A phenylalanine on a helix of the target, a DUF6922 domain-containing protein from the Patescibacteria group, lies at the center of the site, among other hydrophobic side chains and bordered by lysine and arginine. The binder is a 94-residue minibinder. All structures and binding outcomes here are computational predictions, and none comes from an assay.

Target sequence: MKIPKSLHRYFWDVDIKKLDPLEKSFFVINRLLDKGNVEAVKWVRKTYSRKTISDTFTTMRGYQPKVASFWSLFLNIPQEKIICLQEPYLSRRRMHWPY

Starting binder sequence: QKYKIEEKIFEKFKKKLKKIIKAALKDPEQIEKVKRVYKVLFKNPLTGISEEEIEKLLDEEFKGSENWQLIKIAFVLVYEDMKEYLKKKEKKKQ

Co-folded model of the target and the binder:
Amino acid sequence: MKIPKSLHRYFWDVDIKKLDPLEKSFFVINRLLDKGNVEAVKWVRKTYSRKTISDTFTTMRGYQPKVASFWSLFLNIPQEKIICLQEPYLSRRRMHWPY
Amino acid sequence: QKYKIEEKIFEKFKKKLKKIIKAALKDPEQIEKVKRVYKVLFKNPLTGISEEEIEKLLDEEFKGSENWQLIKIAFVLVYEDMKEYLKKKEKKKQ
């Protein structure tokens, strides 16, 4: 399994030759879904299971709230299970930046 | 008969897309542009536009706008899910 060359630009901060998308799956999914384009999203969906993708939203804090909101609705993940959408975090965001 | 079933399916995915885009966008004025694209995409999904054509239409309406990539992602994914749902429904009838 290799990350397509067209998506390497999303990994500006690592040595892409050393990035194993199986070993670092959560990092790869998080980066591509948070910052990637349609091609990136399609590759993630083709490469990783729905469960693995969902687990990144329930275990990681690295998603923009708008991205997490989109994937919560798209994947039918309960909002209470998504870290970036928890009520204390959401309430602070609503005061400055509503979702 | 077929149009009635498709209308119900369209409304389901249209509501889902509306919620997703609203949650992803903070600018409800972009919603009017989204509605124009809806009308093209959901008139007749069985003869529907390819993914590439959807991206071209969205590029024409939204390129340069805030959250443009997330809007494209939302449309493409919901449209692909709708097509897959319709394919499964056709297989079950047979």
């Amino acid at each position: 399994m290799k990350i397509p060359k067209s998506l390497h630009r999303y990994f500006w901060d690592v040595d892409i030759k050393k990035l194993d998308p199986l070993e670092k799956s959560f990092f790869v999914i998080n980066r591509l879904l948070d910052k990637g384009n349609v091609e990136a999203v399609k590759w993630v969906r083709k490469t990783y299971s729905r469960k693995t993708i969902s687990d990144t939203f329930t275990t990681m804090r690295g998603y923009q709230p708008k991205v997490a909101s989109f994937w919560s609705l798209f994947l039918n993940i309960p909002q209470e299970k998504i870290i970036c959408l928890q009520e204390p975090y959401l309430s602070r965001r609503r005061m400055h930046w509503p979702y | 008969q077929k149009y009635k079933i498709e209308e119900k399916i369209f409304e389901k995915f249209k509501k889902k897309l509306k919620k997703i885009i609203k949650a992803a966008l903070k600018d409800p004025e972009q919603i009017e542009k989204v509605k124009r694209v809806y009308k093209v995409l959901f008139k007749n999904p069985l003869t529907g536009i390819s993914e590439e054509e959807i991206e071209k239409l969205l590029d024409e309406e939204f390129k340069g706008s805030e959250n443009w990539q997330l809007i494209k992602i939302a449309f493409v994914l919901v449209y692909e899910d709708m097509k897959e749902y319709l394919k499964k429904k056709e297989k079950k009838k047979q």

Binder helix 4 initially lays L70, I73, A74 and L77 against that phenylalanine, target F70, while helix 1 meets target L73 and F74. Each round mutates the working design, the best so far, and is judged against it. Mutations carry forward only where stated.

Round 1 introduces L70Y in helix 4, and predicted binding is weaker than for the working design. The leucine packs against target K66 and F70. Tyrosine keeps both, adds target V67 and hydrogen-bonds to the K66 backbone, but binder K19, N67 and Q69 lose packing contacts. The larger ring may displace its neighbors.

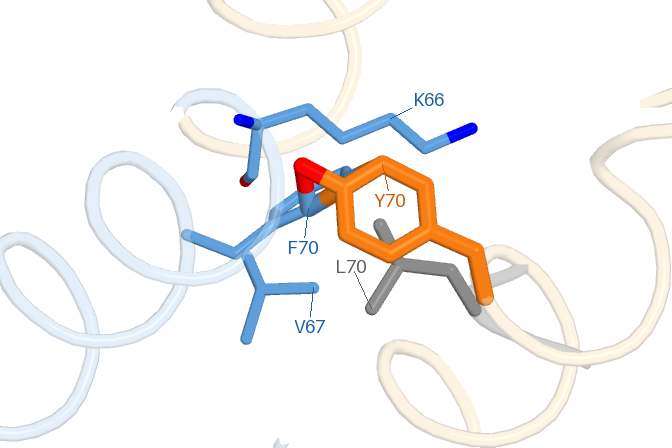
L70Y beside target K66, V67 and F70, with the old side chain gray, the new one orange and target residues blue. Here and below, any dashes link polar atoms that lie close in one sampled model; the text follows the consensus of the predictions, so the two can differ.

In round 2, the computed effect of A74P is a reduction in binding. Proline touches target F70 as alanine does, but binder K19, I73 and D81 each lose some packing. Lacking a backbone amide hydrogen, proline probably distorts helix 4.

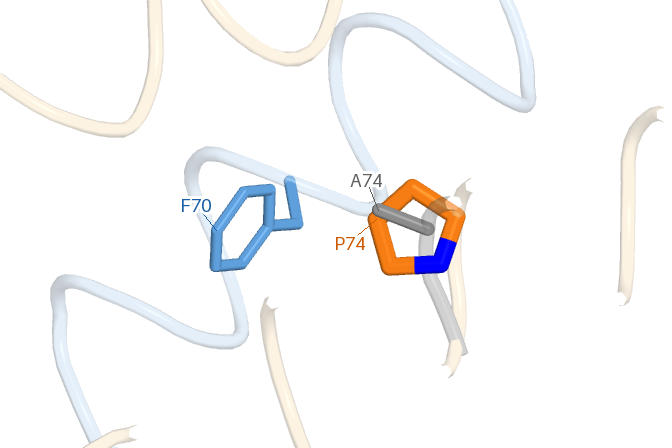
A74P with target F70.

Round 3 combines K19H and I20M in helix 1 with L77V in helix 4, and the prediction is neutral. Histidine only grazes target L73, while methionine keeps the isoleucine's contacts with target F70, L73 and F74. Valine retains target R45 and F74 but no longer reaches V41, F70 or W71. New salt bridges, from binder E80 to target R45 and binder D81 to target R50, may compensate, although the individual effects cannot be separated.

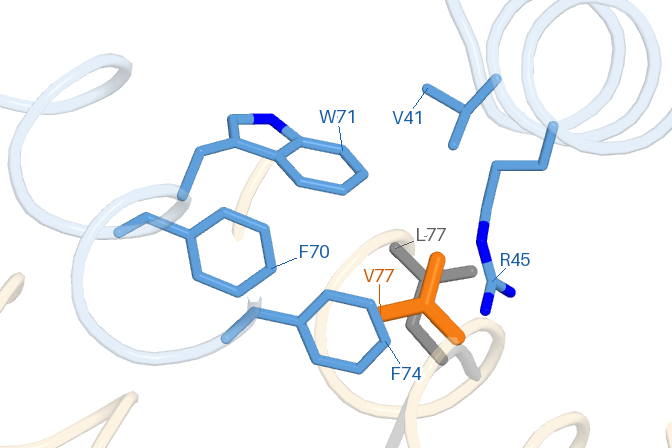
L77V with target V41, R45, F70, W71 and F74.

Once E66R, Q69Y and K72F are introduced in round 4, the modelled interaction weakens sharply, and no reliable complex emerges. In the working design, loop residue E66 has no stable contact, while Q69 and K72 of helix 4 rest on target N37 and V38. Crowding by the rings or repulsion between the arginine and target K66 is plausible, but no single mutation can be blamed.

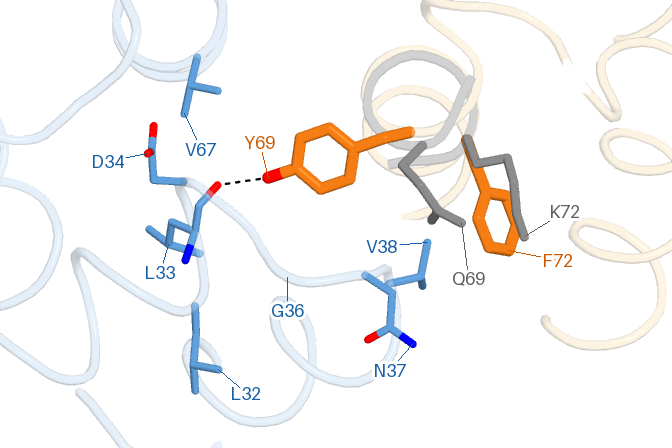
Q69Y and K72F near target D34, G36, N37 and V38.

With N67D in round 5, the binder's predicted hold is essentially unchanged. The asparagine, in the loop before helix 4, hydrogen-bonds to and packs against target K66. Aspartate forms a salt bridge instead, apparently an even exchange.

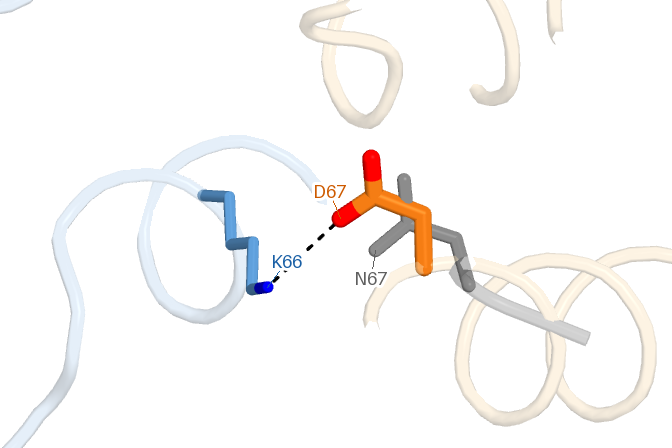
N67D with target K66.

Round 6 tests N67L, and computed binding strength falls below that of the working design. Leucine still lies against target K66 but cannot accept its hydrogen bond, and binder K16 loses its packing on target F74. Together with the aspartate result, this suggests that the lysine prefers a polar partner.

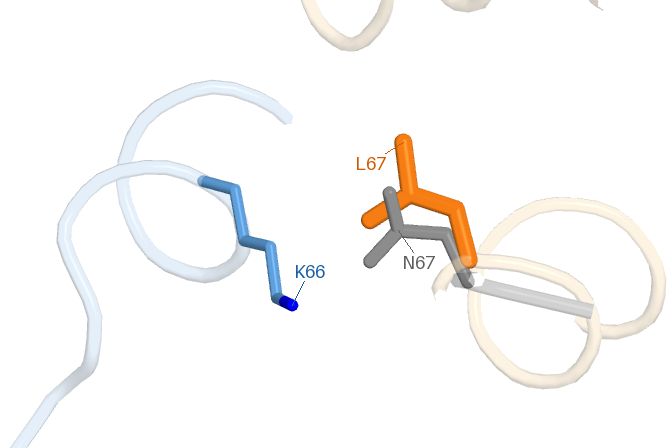
N67L with target K66.

The predicted effect of L70A in round 7 is a large reduction in binding. No dependable pose is found, so new contacts cannot be described. A methyl group is presumably too small to fill the space that leucine occupies beside target K66 and F70.

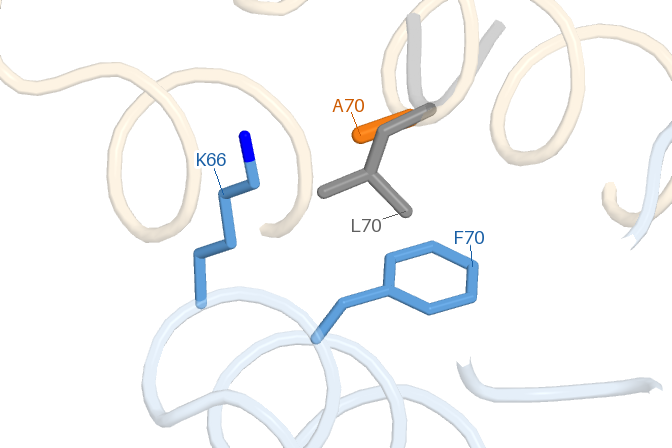
L70A with target K66 and F70.

Round 8 evaluates K26I, and the computed call is neutral. Neither residue at this loop position touches the target steadily. Binder K16 loses its hydrogen bond and binder K19 and N67 lose packing, evidently at little cost.

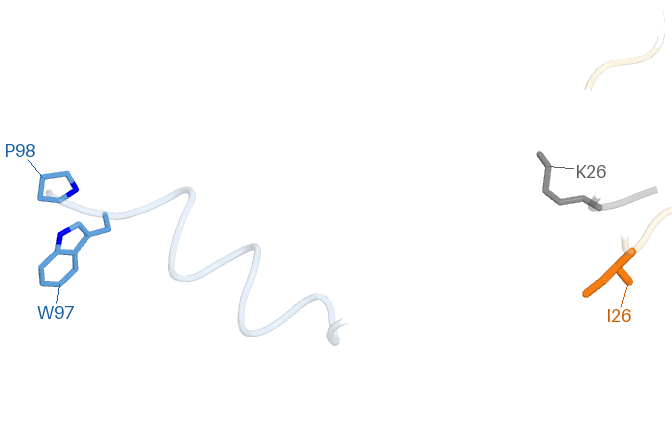
K26I near target W97 and P98.

After K16R, K26R and E55N are introduced in round 9, the predicted interaction persists about unaltered. In helix 1, R16 reproduces the lysine's packing on target F74 and its hydrogen bond to that backbone, as suits another long basic side chain. R26 merely brushes target Y99, and N55 in helix 3 gives up a marginal contact with target V38.

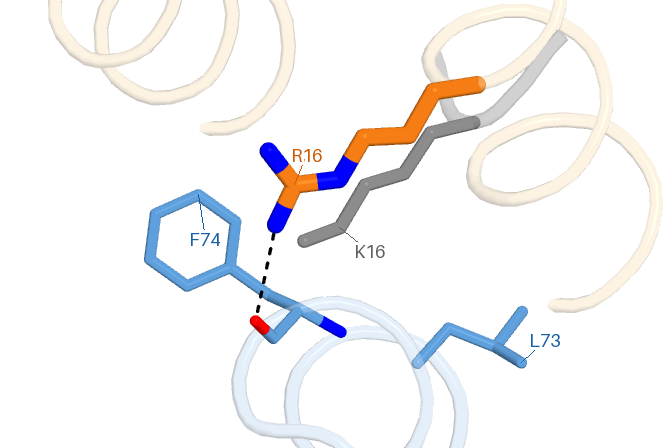
K16R with target L73 and F74.

With L70Q in round 10, the modelled hold stays about the same. Glutamine loses the packing on target K66 and F70 and only skims V67, so its contacts do not explain the tolerance. Considered with tyrosine and alanine, it suggests that a size near leucine's matters more here than hydrophobicity.

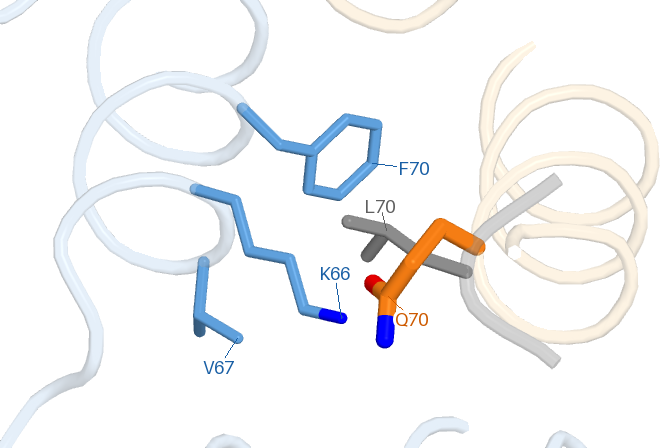
L70Q with target K66, V67 and F70.

Round 11 combines K26W, V76F and L77D, and predicted binding is far weaker, with no credible placement of the binder. In the working design, K26 has no steady contact, V76 rests on target V38, and L77 sits among target V41, R45, F70, W71 and F74. Burying a charge at position 77 is a likely cause, but the added rings may also contribute.

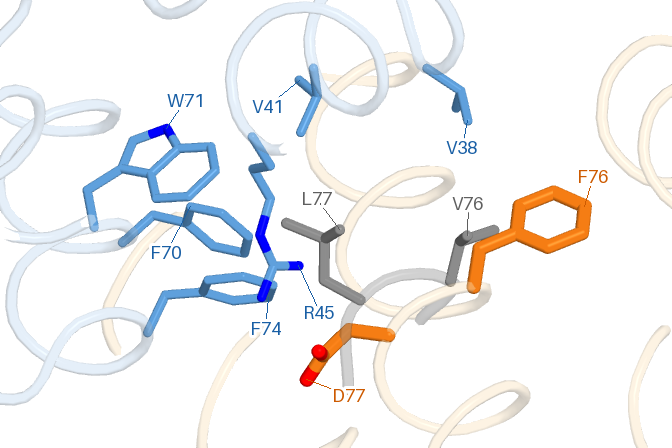
V76F and L77D with target V38, V41, R45, F70, W71 and F74.

In round 12, the computed effect of V78I is neutral. Both branched side chains pack from helix 4 against target F74, and the extra carbon appears to be accommodated without benefit.

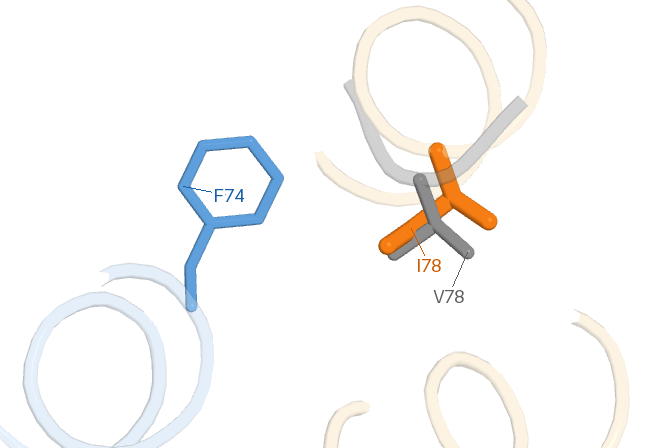
V78I with target F74.

Round 13 evaluates D81Y in helix 4, and the prediction is again neutral. The aspartate forms a salt bridge with target R45 and packs against target F74, whereas tyrosine makes no lasting contact, and binder V78 also leaves F74. Binder E80 now pairs with R45, which may offset these losses.

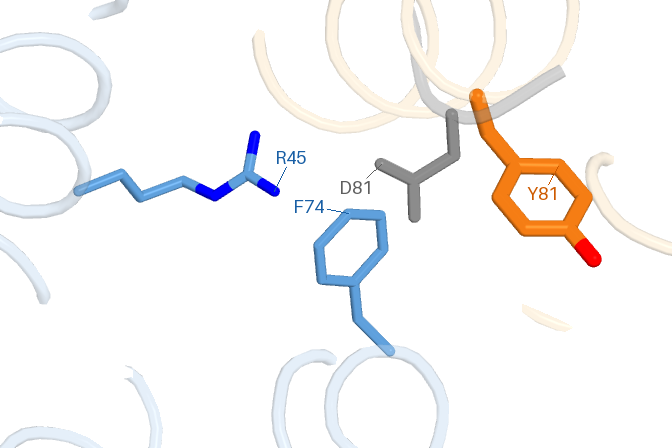
D81Y with target R45 and F74.

Once K18E is introduced in round 14, the predicted interaction strengthens, and this variant becomes the working design. Neither residue at this helix 1 position contacts the target steadily. Elsewhere, binder E66 gains a salt bridge with target K66 and binder E80 with target R45, while binder Q69 leaves target N37. The E80 bridge also appears in neutral and weaker variants, so it is an insufficient explanation. Reversing the charge may make the lysine-rich binder a better match for a basic site.

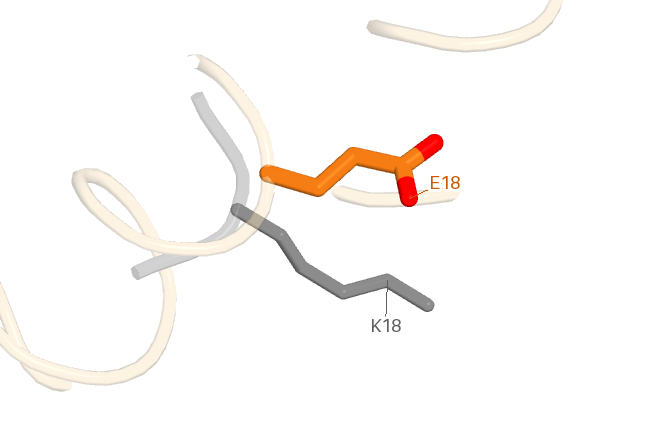
K18E, with no target residue close enough to be drawn.

With L77D alone in round 15, the modelled hold loosens drastically, and no trustworthy pose remains. This mutation is therefore disruptive without the others of round 11. Leucine fills the largely hydrophobic pocket of target V41, F70, W71 and F74, where a carboxylate would probably shed water at a cost that nearby R45 cannot repay.

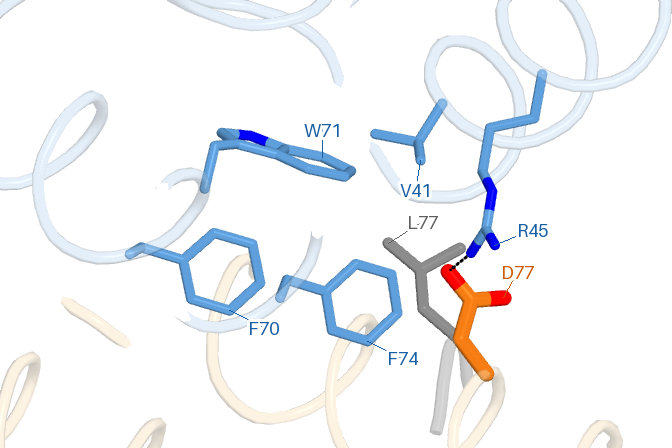
L77D with target V41, R45, F70, W71 and F74.

Round 16 introduces A74N, and computed binding is weaker than for the working design. Asparagine still packs against target F70, and binder Q69 regains target N37, so the contacts show no obvious defect. Both substitutes tried here are larger than alanine and less suited to a helix, which may explain the preference.

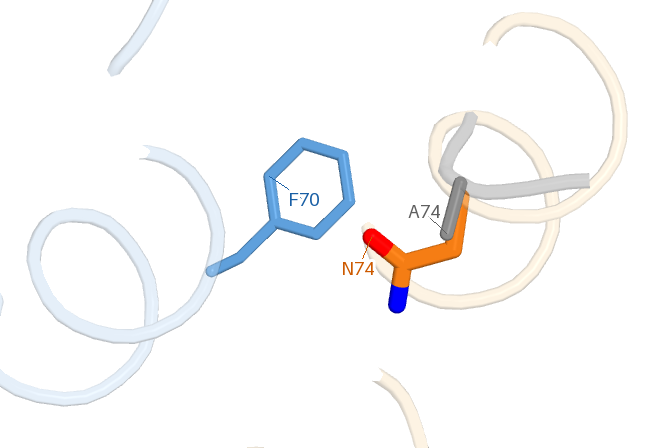
A74N with target F70.

In round 17, the predicted effect of Q69K, E80I and E90V, all in helix 4, is an improvement, and all three enter the working design. Positions 69 and 90 have no steady target contact before or after. E80 forms salt bridges with target K42 and R45, whereas isoleucine packs against K42, presumably along its aliphatic stem. Binder D81 loses its packing on target F74. Nonpolar contact may be worth more here than exposed ion pairs, but the gain belongs to the set.

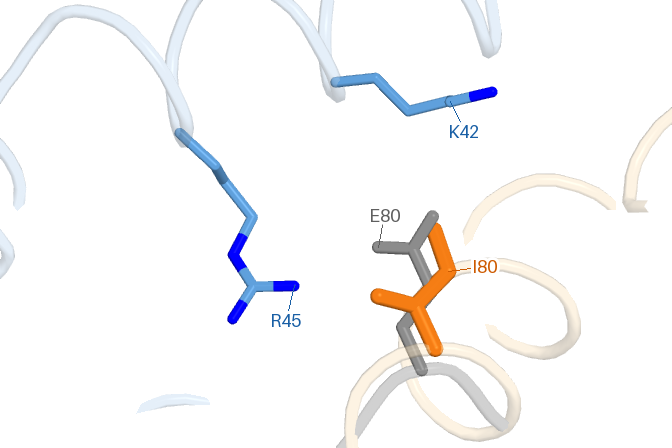
E80I with target K42 and R45.

Round 18 evaluates A24F in helix 1, and the computed call is favorable, so the mutation is kept. Alanine touches target S69 and L73, while phenylalanine spans target K66, S69 and F70. Binder L70 trades target V67 for F70, and binder K19 and I20 release target L73. The ring probably helps by covering more of the central phenylalanine and the adjacent lysine stem.

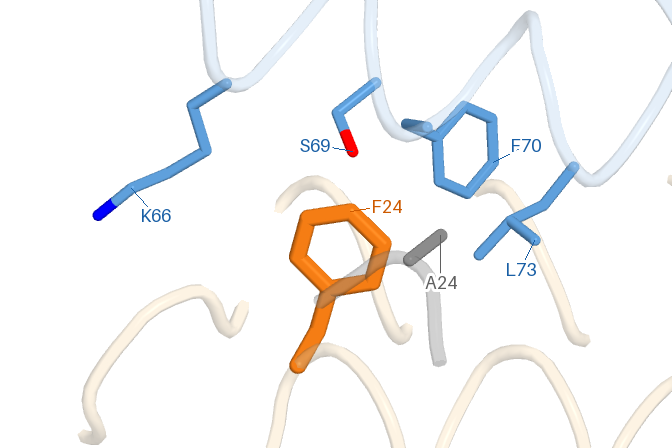
A24F with target K66, S69, F70 and L73, the old binder laid onto the new pose.

The best design overall carries K18E, A24F, Q69K, E80I and E90V. It is predicted to bind far better than the starting design, and its interface is modelled with confidence.

Final binder sequence: QKYKIEEKIFEKFKKKLEKIIKAFLKDPEQIEKVKRVYKVLFKNPLTGISEEEIEKLLDEEFKGSENWKLIKIAFVLVYIDMKEYLKKKVKKKQ

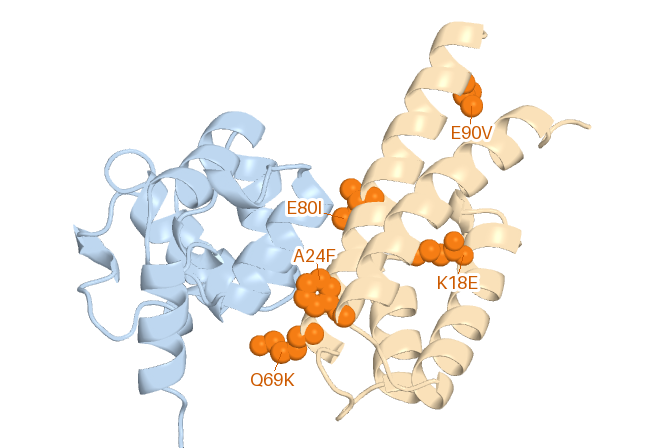
The final complex, with the target pale blue, the binder pale orange and side chains that differ from the start as orange spheres.

The predictions favor a binder that covers the hydrophobic patch around target F70 and F74. That means an aromatic ring at binder position 24, a medium-sized side chain at 70, alanine at 74 and a nonpolar residue at 77, preferably leucine, with valine tolerated in combination. Binder I20, I73 and V76 complete the nonpolar face, the latter two reaching target V38, although none was varied alone.

Around the rim, the predictions favor a hydrogen-bond acceptor or acid at binder position 67 for target K66, and glutamate over lysine at 18. Lysine or arginine at 16 meets the target F74 backbone. The best design places E51 and I80 against target K42 and D81 against R45, though D81 appears replaceable. The changes to avoid are aspartate at 77, alanine or tyrosine at 70, proline or asparagine at 74, leucine at 67, and the combination of E66R, Q69Y and K72F.